Client: An arginine stands beside a hydrophobic patch on my target, a PTS EIIA type-1 domain-containing protein from Tumebacillus. The target reads: MSLIIRQATLQDFAPIHKLLTTAGLSTAGLGDHIQNYLAVENPNEGKIVGTVGLEIYTEHERLYGLMRSLVLENSTLQAKMGMELLRLFFAYAETKELMALYLFTKSTGIDLFIHMGFSTVEADALPACISQSPSFLAYEGQEITAMVHAYKSTTYPHGHVDIVGN

My starting design is an 82-residue minibinder: NNTELLDRVVLDSVIVDLLRDEDGVFLRITYVDKPAFETDDSKIARAVIKEALRMFGLNVEDYADDIDRIIAKLEKLRAEEQ

The predicted pose of the binder on its target:
């Protein structure tokens, strides 16, 4: 057995931070959410070779998730396990009792996440906890599409409804 | 040497090992030619086992008793160590 997927710990901060910066990705908010990330470890080398992030926000006693960057250190690993890591991440995220899981992607990723059960969402329809997150603010001004997978219907006191409707 | 196998269930192409090392008791979910998933959390383990079975087109309900058994054993041993 060569590679292990597991929840990250505080000790994984530095190697995960390096993976993200080497891939040109934002590390905003990493320290606050690191223990919800998944890490991919090569146990023979004691090395972190991949990650995918989950950030969890609370708003009005409801939990909202934000999927962060899926990164594997090279294209060989991406080809071998990228889709499996993503599927296992979604299974992992499902255990967190979220109202919905959000992500931000470039136009080239939209079709993949539609296939995975996500829908596009306008920025002005995002929960405040997501639109004010360090991750969203780090991508301000870039051509980024927000997407959502709803686990539960939401009806706010002001008549707000989730984007999957009822 | 430093990781002890306490139990194993084989769910067709998916293997679930109950293990102990210096950090505690956990499950390792593996399938052929793919990375393992390790967790000490029962909810995460159930979700990951189910998804692994679905990756092979297997009916999760056919393995429910085996899944329940190894999850219950994890929970018992974790409670005894805390």
């Amino acid at each position: 057995m060569s590679l292990i997927i597991r929840q990250a710990t505080l000790q994984d901060f530095a190697p995960i931070h390096k993976l993200l910066t080497t891939a040109g990705l934002s590390t905003a908010g990493l320290g606050d959410h690191i223990q919800n990330y998944l890490a991919v470890e090569n146990p023979n080398e004691g090395k972190i070779v991949g990650t995918v992030g989950l950030e969890i926000y609370t708003e009005h006693e409801r939990l909202y998730g934000l999927m962060r960057s899926l990164v594997l250190e090279n294209s060989t690993l991406q080809a071998k396990m990228g889709m499996e890591l993503l599927r296992l991440f979604f299974a992992y995220a499902e255990t967190k009792e979220l109202m919905a899981l959000y992500l931000f992607t470039k136009s080239t990723g939209i079709d993949l996440f539609i296939h995975m059960g996500f829908s596009t969402v306008e920025a002005d329809a995002l929960p405040a906890c997501i639109s004010q997150s360090p991750s969203f603010l780090a991508y301000e001004g870039q051509e980024i599409t927000a997407m959502v997978h709803a686990y539960k219907s939401t009806t706010y006191p002001h008549g707000h409804v989730d984007i999957v409707g009822n | 040497n430093n990781t002890e196998l306490l139990d194993r269930v084989v769910l067709d192409s998916v293997i679930v090992d109950l293990l102990r090392d210096e950090d505690g008791v956990f499950l390792r979910i593996t399938y052929v030619d793919k990375p393992a998933f390790e967790t000490d959390d029962s909810k995460i383990a159930r979700a990951v086992i189910k998804e692994a079975l679905r990756m092979f087109g297997l009916n999760v309900e056919d393995y429910a008793d085996d899944i329940d058994r190894i999850i219950a054993k994890l929970e018992k041993l974790r409670a005894e160590e805390q």

Consultant: Every structure and binding effect here is a model prediction, with no experiment behind it. The binder's fourth strand pairs with the target's Leu3 and Ile5, while its helix lies along the target helix carrying Glu84, Arg87 and Leu88. Each trial makes replacements in the template, the best binder so far.

Client: After p.Ala36Arg and p.Glu51Arg, does the binder hold the target more or less avidly?

Consultant: Far less avidly, by prediction. Binder position 36 keeps its backbone hydrogen bonds. Position 51 trades its salt bridge to target Arg87 for one to Glu84, which loses binder Lys34 as a partner. Two arginines now sit close together, so repulsion is plausible, though neither replacement is isolated.

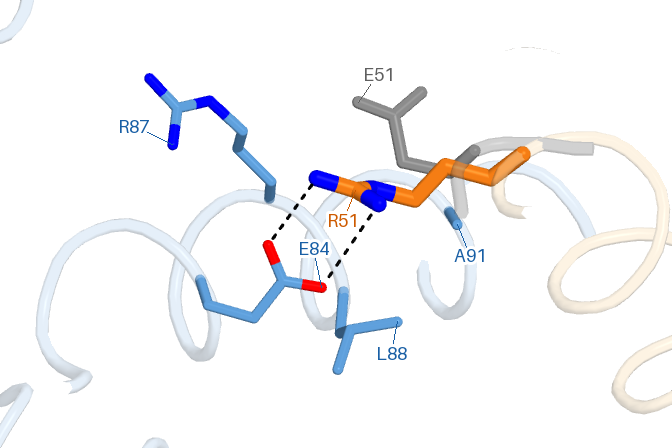
Replacement p.Glu51Arg near target Glu84, Arg87, Leu88 and Ala91, with the old side chain gray, the new orange and target residues blue. In every panel, a dashed line is a polar contact in that particular model; a bond that most other predictions lack is treated as absent in the text.

Client: Do p.Glu22Ser and p.Lys34Ser improve affinity?

Consultant: Yes, predicted affinity improves, and both enter the template. Binder loop position 22 makes no lasting contact either way. Ser34 gives up the lysine's salt bridge and merely grazes target Ser2 and Glu84. These contacts don't explain the gain.

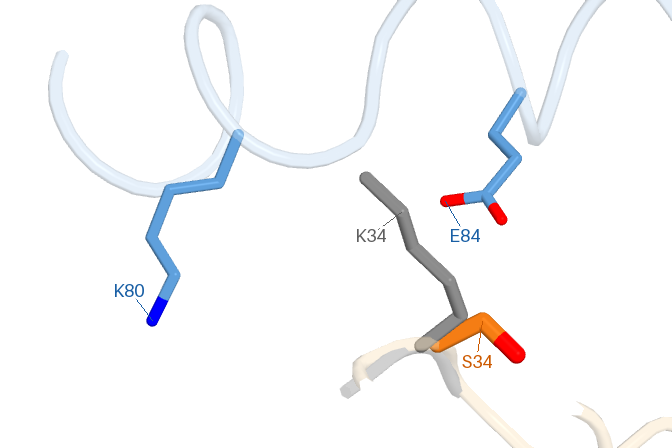
Replacement p.Lys34Ser beside target Lys80 and Glu84.

Client: Does p.Arg54Trp leave the target more firmly bound than the template does?

Consultant: No, about as firmly in the model, so it is not kept. Both side chains on the binder's helix only brush target Arg87, suggesting a peripheral position.

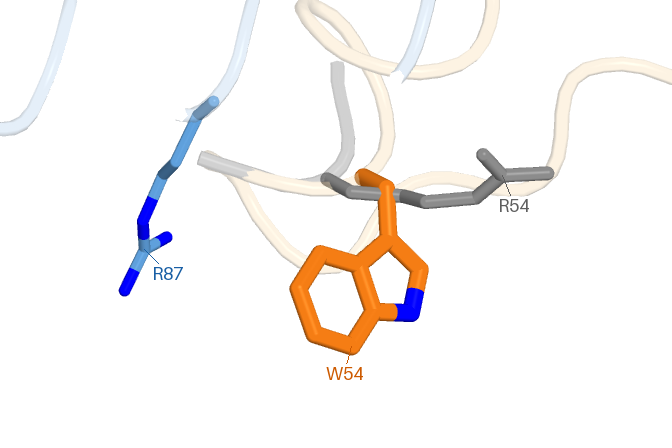
Replacement p.Arg54Trp with target Arg87.

Client: Is binding more or less avid after p.Phe37Asn?

Consultant: Far less avid, the prediction says. Phe37, on the binder's pairing strand, nestles against target Ile5, Leu38 and Leu88. With asparagine, no reliable pose emerges. A small polar group presumably cannot cover that greasy patch.

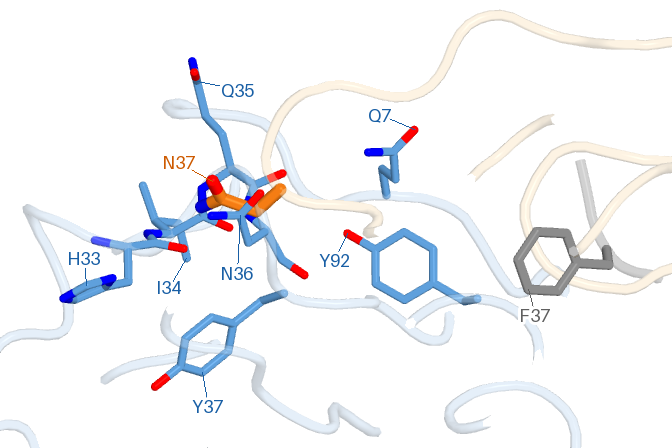
Replacement p.Phe37Asn, laid onto the earlier pose, near target Gln7, Ile34, Asn36 and Tyr92.

Client: Can you tell me whether p.Phe37Leu improves affinity?

Consultant: No, predicted affinity drops. Leucine just skims target Ile5. Binder Glu51 also loses its bridge to target Arg87, and both it and binder Met55 come away from Leu88. Hydrophobicity alone seems insufficient without the ring's reach.

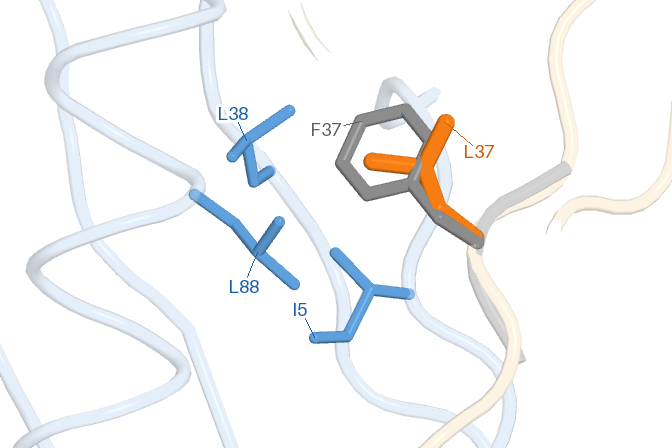
Replacement p.Phe37Leu among target Ile5, Leu38 and Leu88.

Client: Is the target held more firmly with p.Ile44Arg?

Consultant: No, far less firmly, as modelled. Ile44 in the binder's helix rests against target Tyr92 and Thr95, whereas the variant has no dependable pose. A long, charged side chain probably fits poorly there.

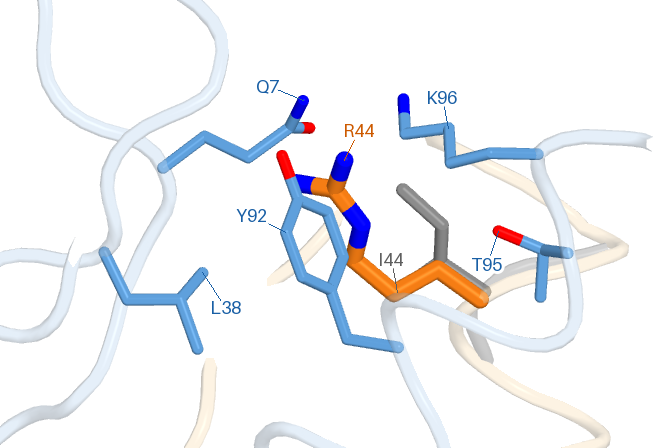
Replacement p.Ile44Arg, laid onto the earlier pose, near target Tyr92, Thr95 and Lys96.

Client: Does p.Pro35Lys make binding more or less avid?

Consultant: More avid, by prediction, and it joins the template. Proline in the binder's strand touches target Leu3, Ile5 and Met81. Lysine keeps Leu3, hydrogen-bonds to the Lys80 backbone and forms a salt bridge with Glu84. Binder Ser34 gains a backbone hydrogen bond with target Leu3, and binder Tyr31 settles against Ile5 and Leu88. Both the charge pairing and relief of proline's backbone constraint may help.

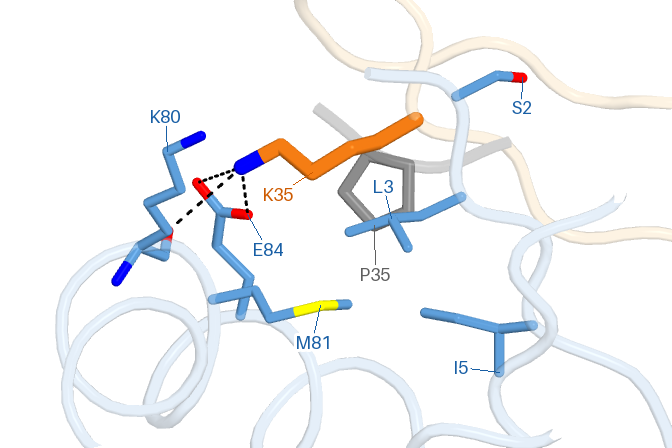
Replacement p.Pro35Lys with target Leu3, Ile5, Lys80, Met81 and Glu84.

Client: Does affinity improve with p.Tyr31Ile?

Consultant: No, computed affinity falls sharply. Tyr31, on the binder's third strand, spans target Ile5, Glu84 and Leu88, while isoleucine reaches only Leu88. Binder Lys35 also loses target Leu3 and its bond to Lys80. The broad ring may support neighbouring contacts as well as its own.

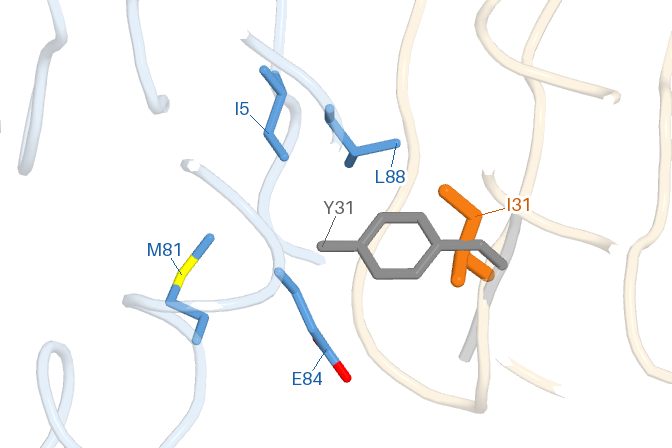
Replacement p.Tyr31Ile facing target Ile5, Met81, Glu84 and Leu88.

Client: Do p.Tyr31Gln and p.Ala47Val give a firmer hold than the template's?

Consultant: No, a much looser one is predicted. Binder Gln31 hardly meets target Leu88, while Val47 in the binder's helix keeps target Ala91 and adds Thr95. Losing the ring fits the previous trial, but valine's share is unknown.

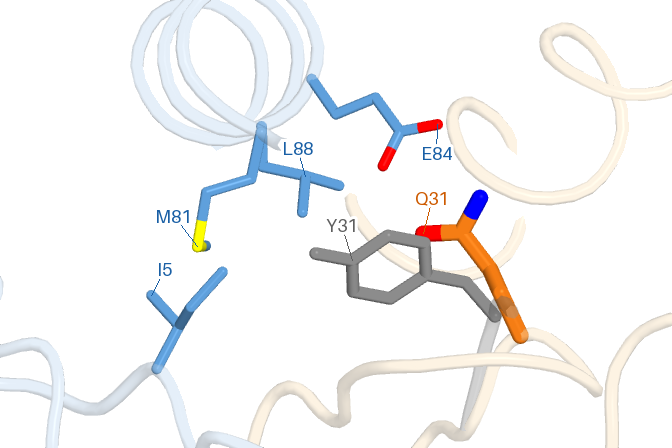
Replacement p.Tyr31Gln facing target Ile5, Met81, Glu84 and Leu88.

Client: After p.Ala36Glu, is the target bound more or less avidly?

Consultant: Less avidly, the model suggests. This binder strand position retains its backbone bonds to target Leu3 and Ile5 and now touches Ile4, but binder Lys35 slips off Leu3. A charge beside isoleucine may be a poor match.

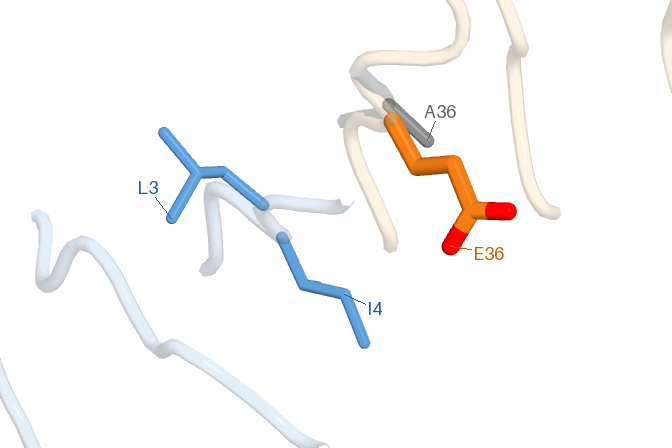
Replacement p.Ala36Glu beside target Leu3 and Ile4.

Client: Does p.Glu38Phe raise affinity?

Consultant: No, predicted affinity is steady, and the template stands. On the binder's strand, phenylalanine preserves contact with target Ile4 and the backbone bond to Ile5, and adds Met1. However, binder Ser34 and Lys35 lose their hydrogen bonds to target Leu3 and Lys80, so gains and losses may cancel.

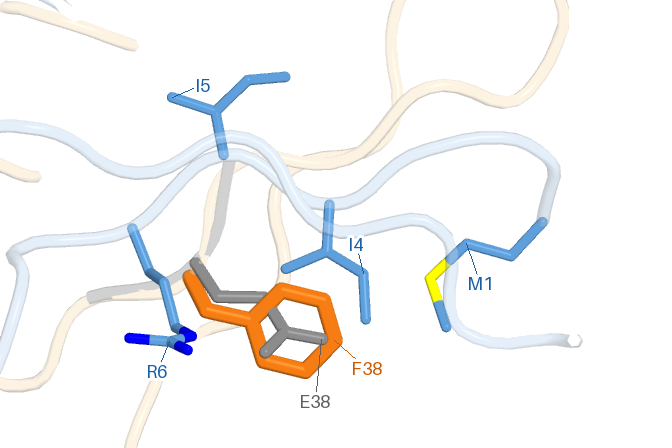
Replacement p.Glu38Phe with target Met1, Ile4, Ile5 and Arg6.

Client: Is the target bound more firmly with p.Ser34Gln and p.Arg54Gln?

Consultant: No, about as firmly by prediction, so neither is kept. Binder Gln34 retains the backbone bond to target Leu3, and lies against Met1 and hydrogen-bonds to its backbone. Binder position 54 still only brushes target Arg87. A chain end is often mobile, which could make contacts there worth little.

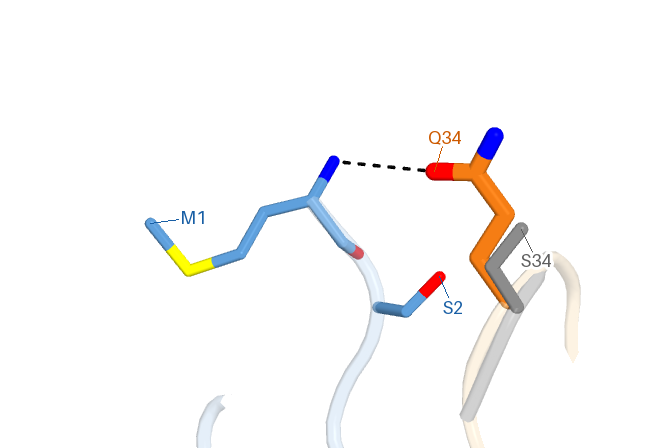
Replacement p.Ser34Gln beside target Met1 and Ser2.

Client: With p.Phe37Tyr and p.Lys43Leu, is binding more or less avid?

Consultant: Apparently neither; modelled binding is about level and the template stays. Binder Tyr37 covers target Ile5, Leu38 and Leu88 as phenylalanine does. Leu43, in the binder's helix, keeps target Thr95 but loses the salt bridge to Glu97. An aromatic ring of this size seems to suit the patch.

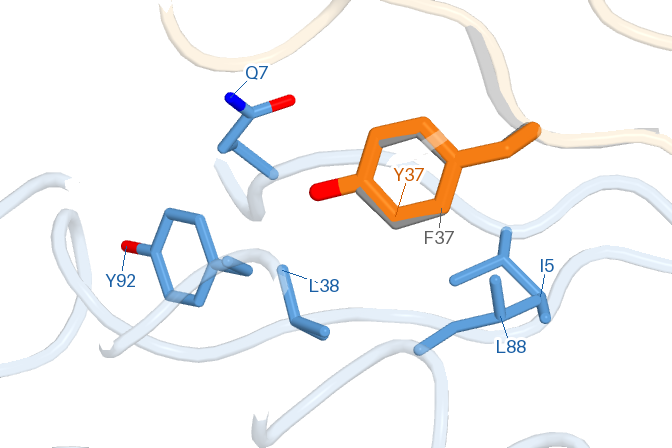
Replacement p.Phe37Tyr among target Ile5, Gln7, Leu38, Leu88 and Tyr92.

Client: Does p.Lys43His improve affinity?

Consultant: No, computed affinity holds steady, and lysine remains. Histidine forfeits the bridge to target Glu97 and scarcely reaches Thr95. That bridge seems dispensable, perhaps because water competes for it.

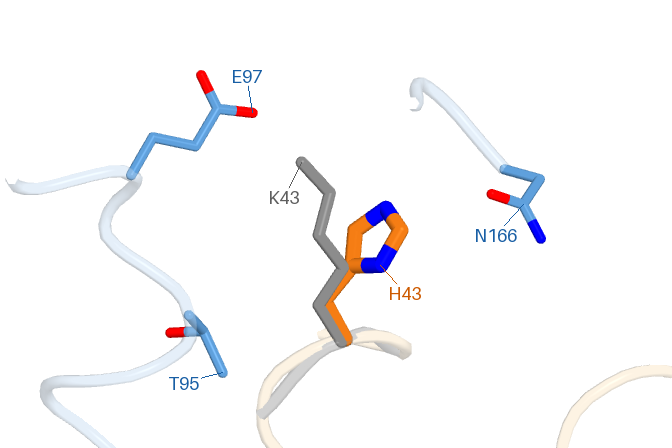
Replacement p.Lys43His near target Thr95, Glu97 and Asn166.

Client: Do p.Phe37His and p.Glu51Gln leave the target more firmly held?

Consultant: No, far less firmly in the prediction. The pose shifts, neither new residue keeps a stable contact, and binder Tyr31 leaves target Ile5 and Glu84. Histidine is more polar than phenylalanine, and glutamine cannot form a salt bridge with target Arg87. Either or both could be responsible.

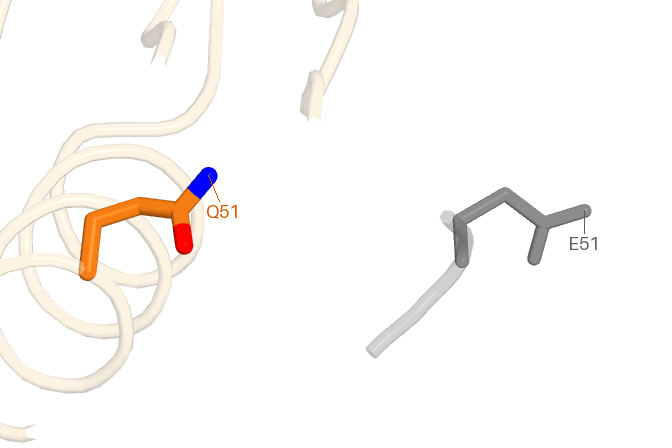
Replacement p.Glu51Gln, with the old binder laid onto the new pose and no target residue near enough to draw.

Client: After p.Lys43Asn and p.Met55Trp, is binding more or less avid?

Consultant: Neither, it seems; predicted binding is much the same, and neither is kept. Binder Asn43 touches target Thr95 without bridging to Glu97. Methionine on the binder's helix meets target Glu84, Arg87 and Leu88, but tryptophan only Glu84, and binder Tyr31 loses Ile5. The contacts don't show why this costs so little.

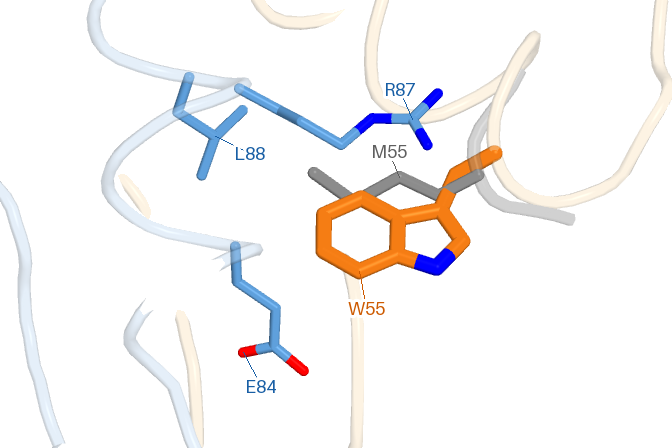
Replacement p.Met55Trp with target Glu84, Arg87 and Leu88.

Client: Which design is best overall?

Consultant: The one carrying p.Glu22Ser, p.Lys34Ser and p.Pro35Lys, predicted with a confident interface to bind far better than the start: NNTELLDRVVLDSVIVDLLRDSDGVFLRITYVDSKAFETDDSKIARAVIKEALRMFGLNVEDYADDIDRIIAKLEKLRAEEQ

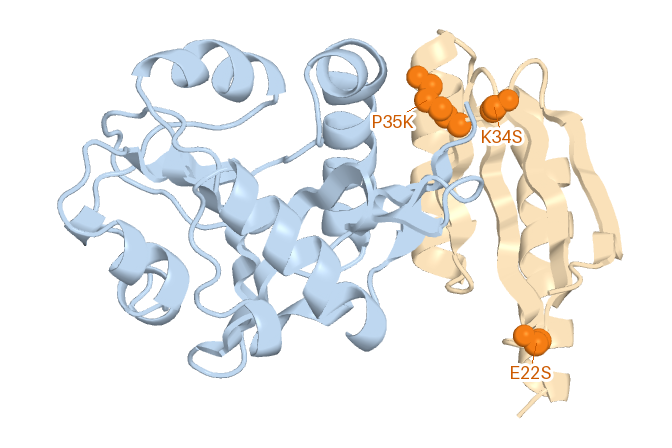
The final complex, with the target pale blue, the binder pale orange and side chains differing from the start as orange spheres.

Client: What does this target want from a binder?

Consultant: The predictions favor a strand paired with target Leu3 and Ile5, backed by large aromatic rings over Ile5 and Leu88: tyrosine at binder position 31, and phenylalanine or probably tyrosine at 37. They favor lysine at binder 35 for target Glu84, alanine at 36, and isoleucine at 44 against target Tyr92 and Thr95. Glutamate at binder 51 complements target Arg87, though it is never changed alone. Binder positions 38, 43, 54 and 55 appear more tolerant. The predictions disfavor smaller side chains at 31 or 37, arginine at 44 and, more tentatively, charge at 36 or a positive charge facing target Arg87.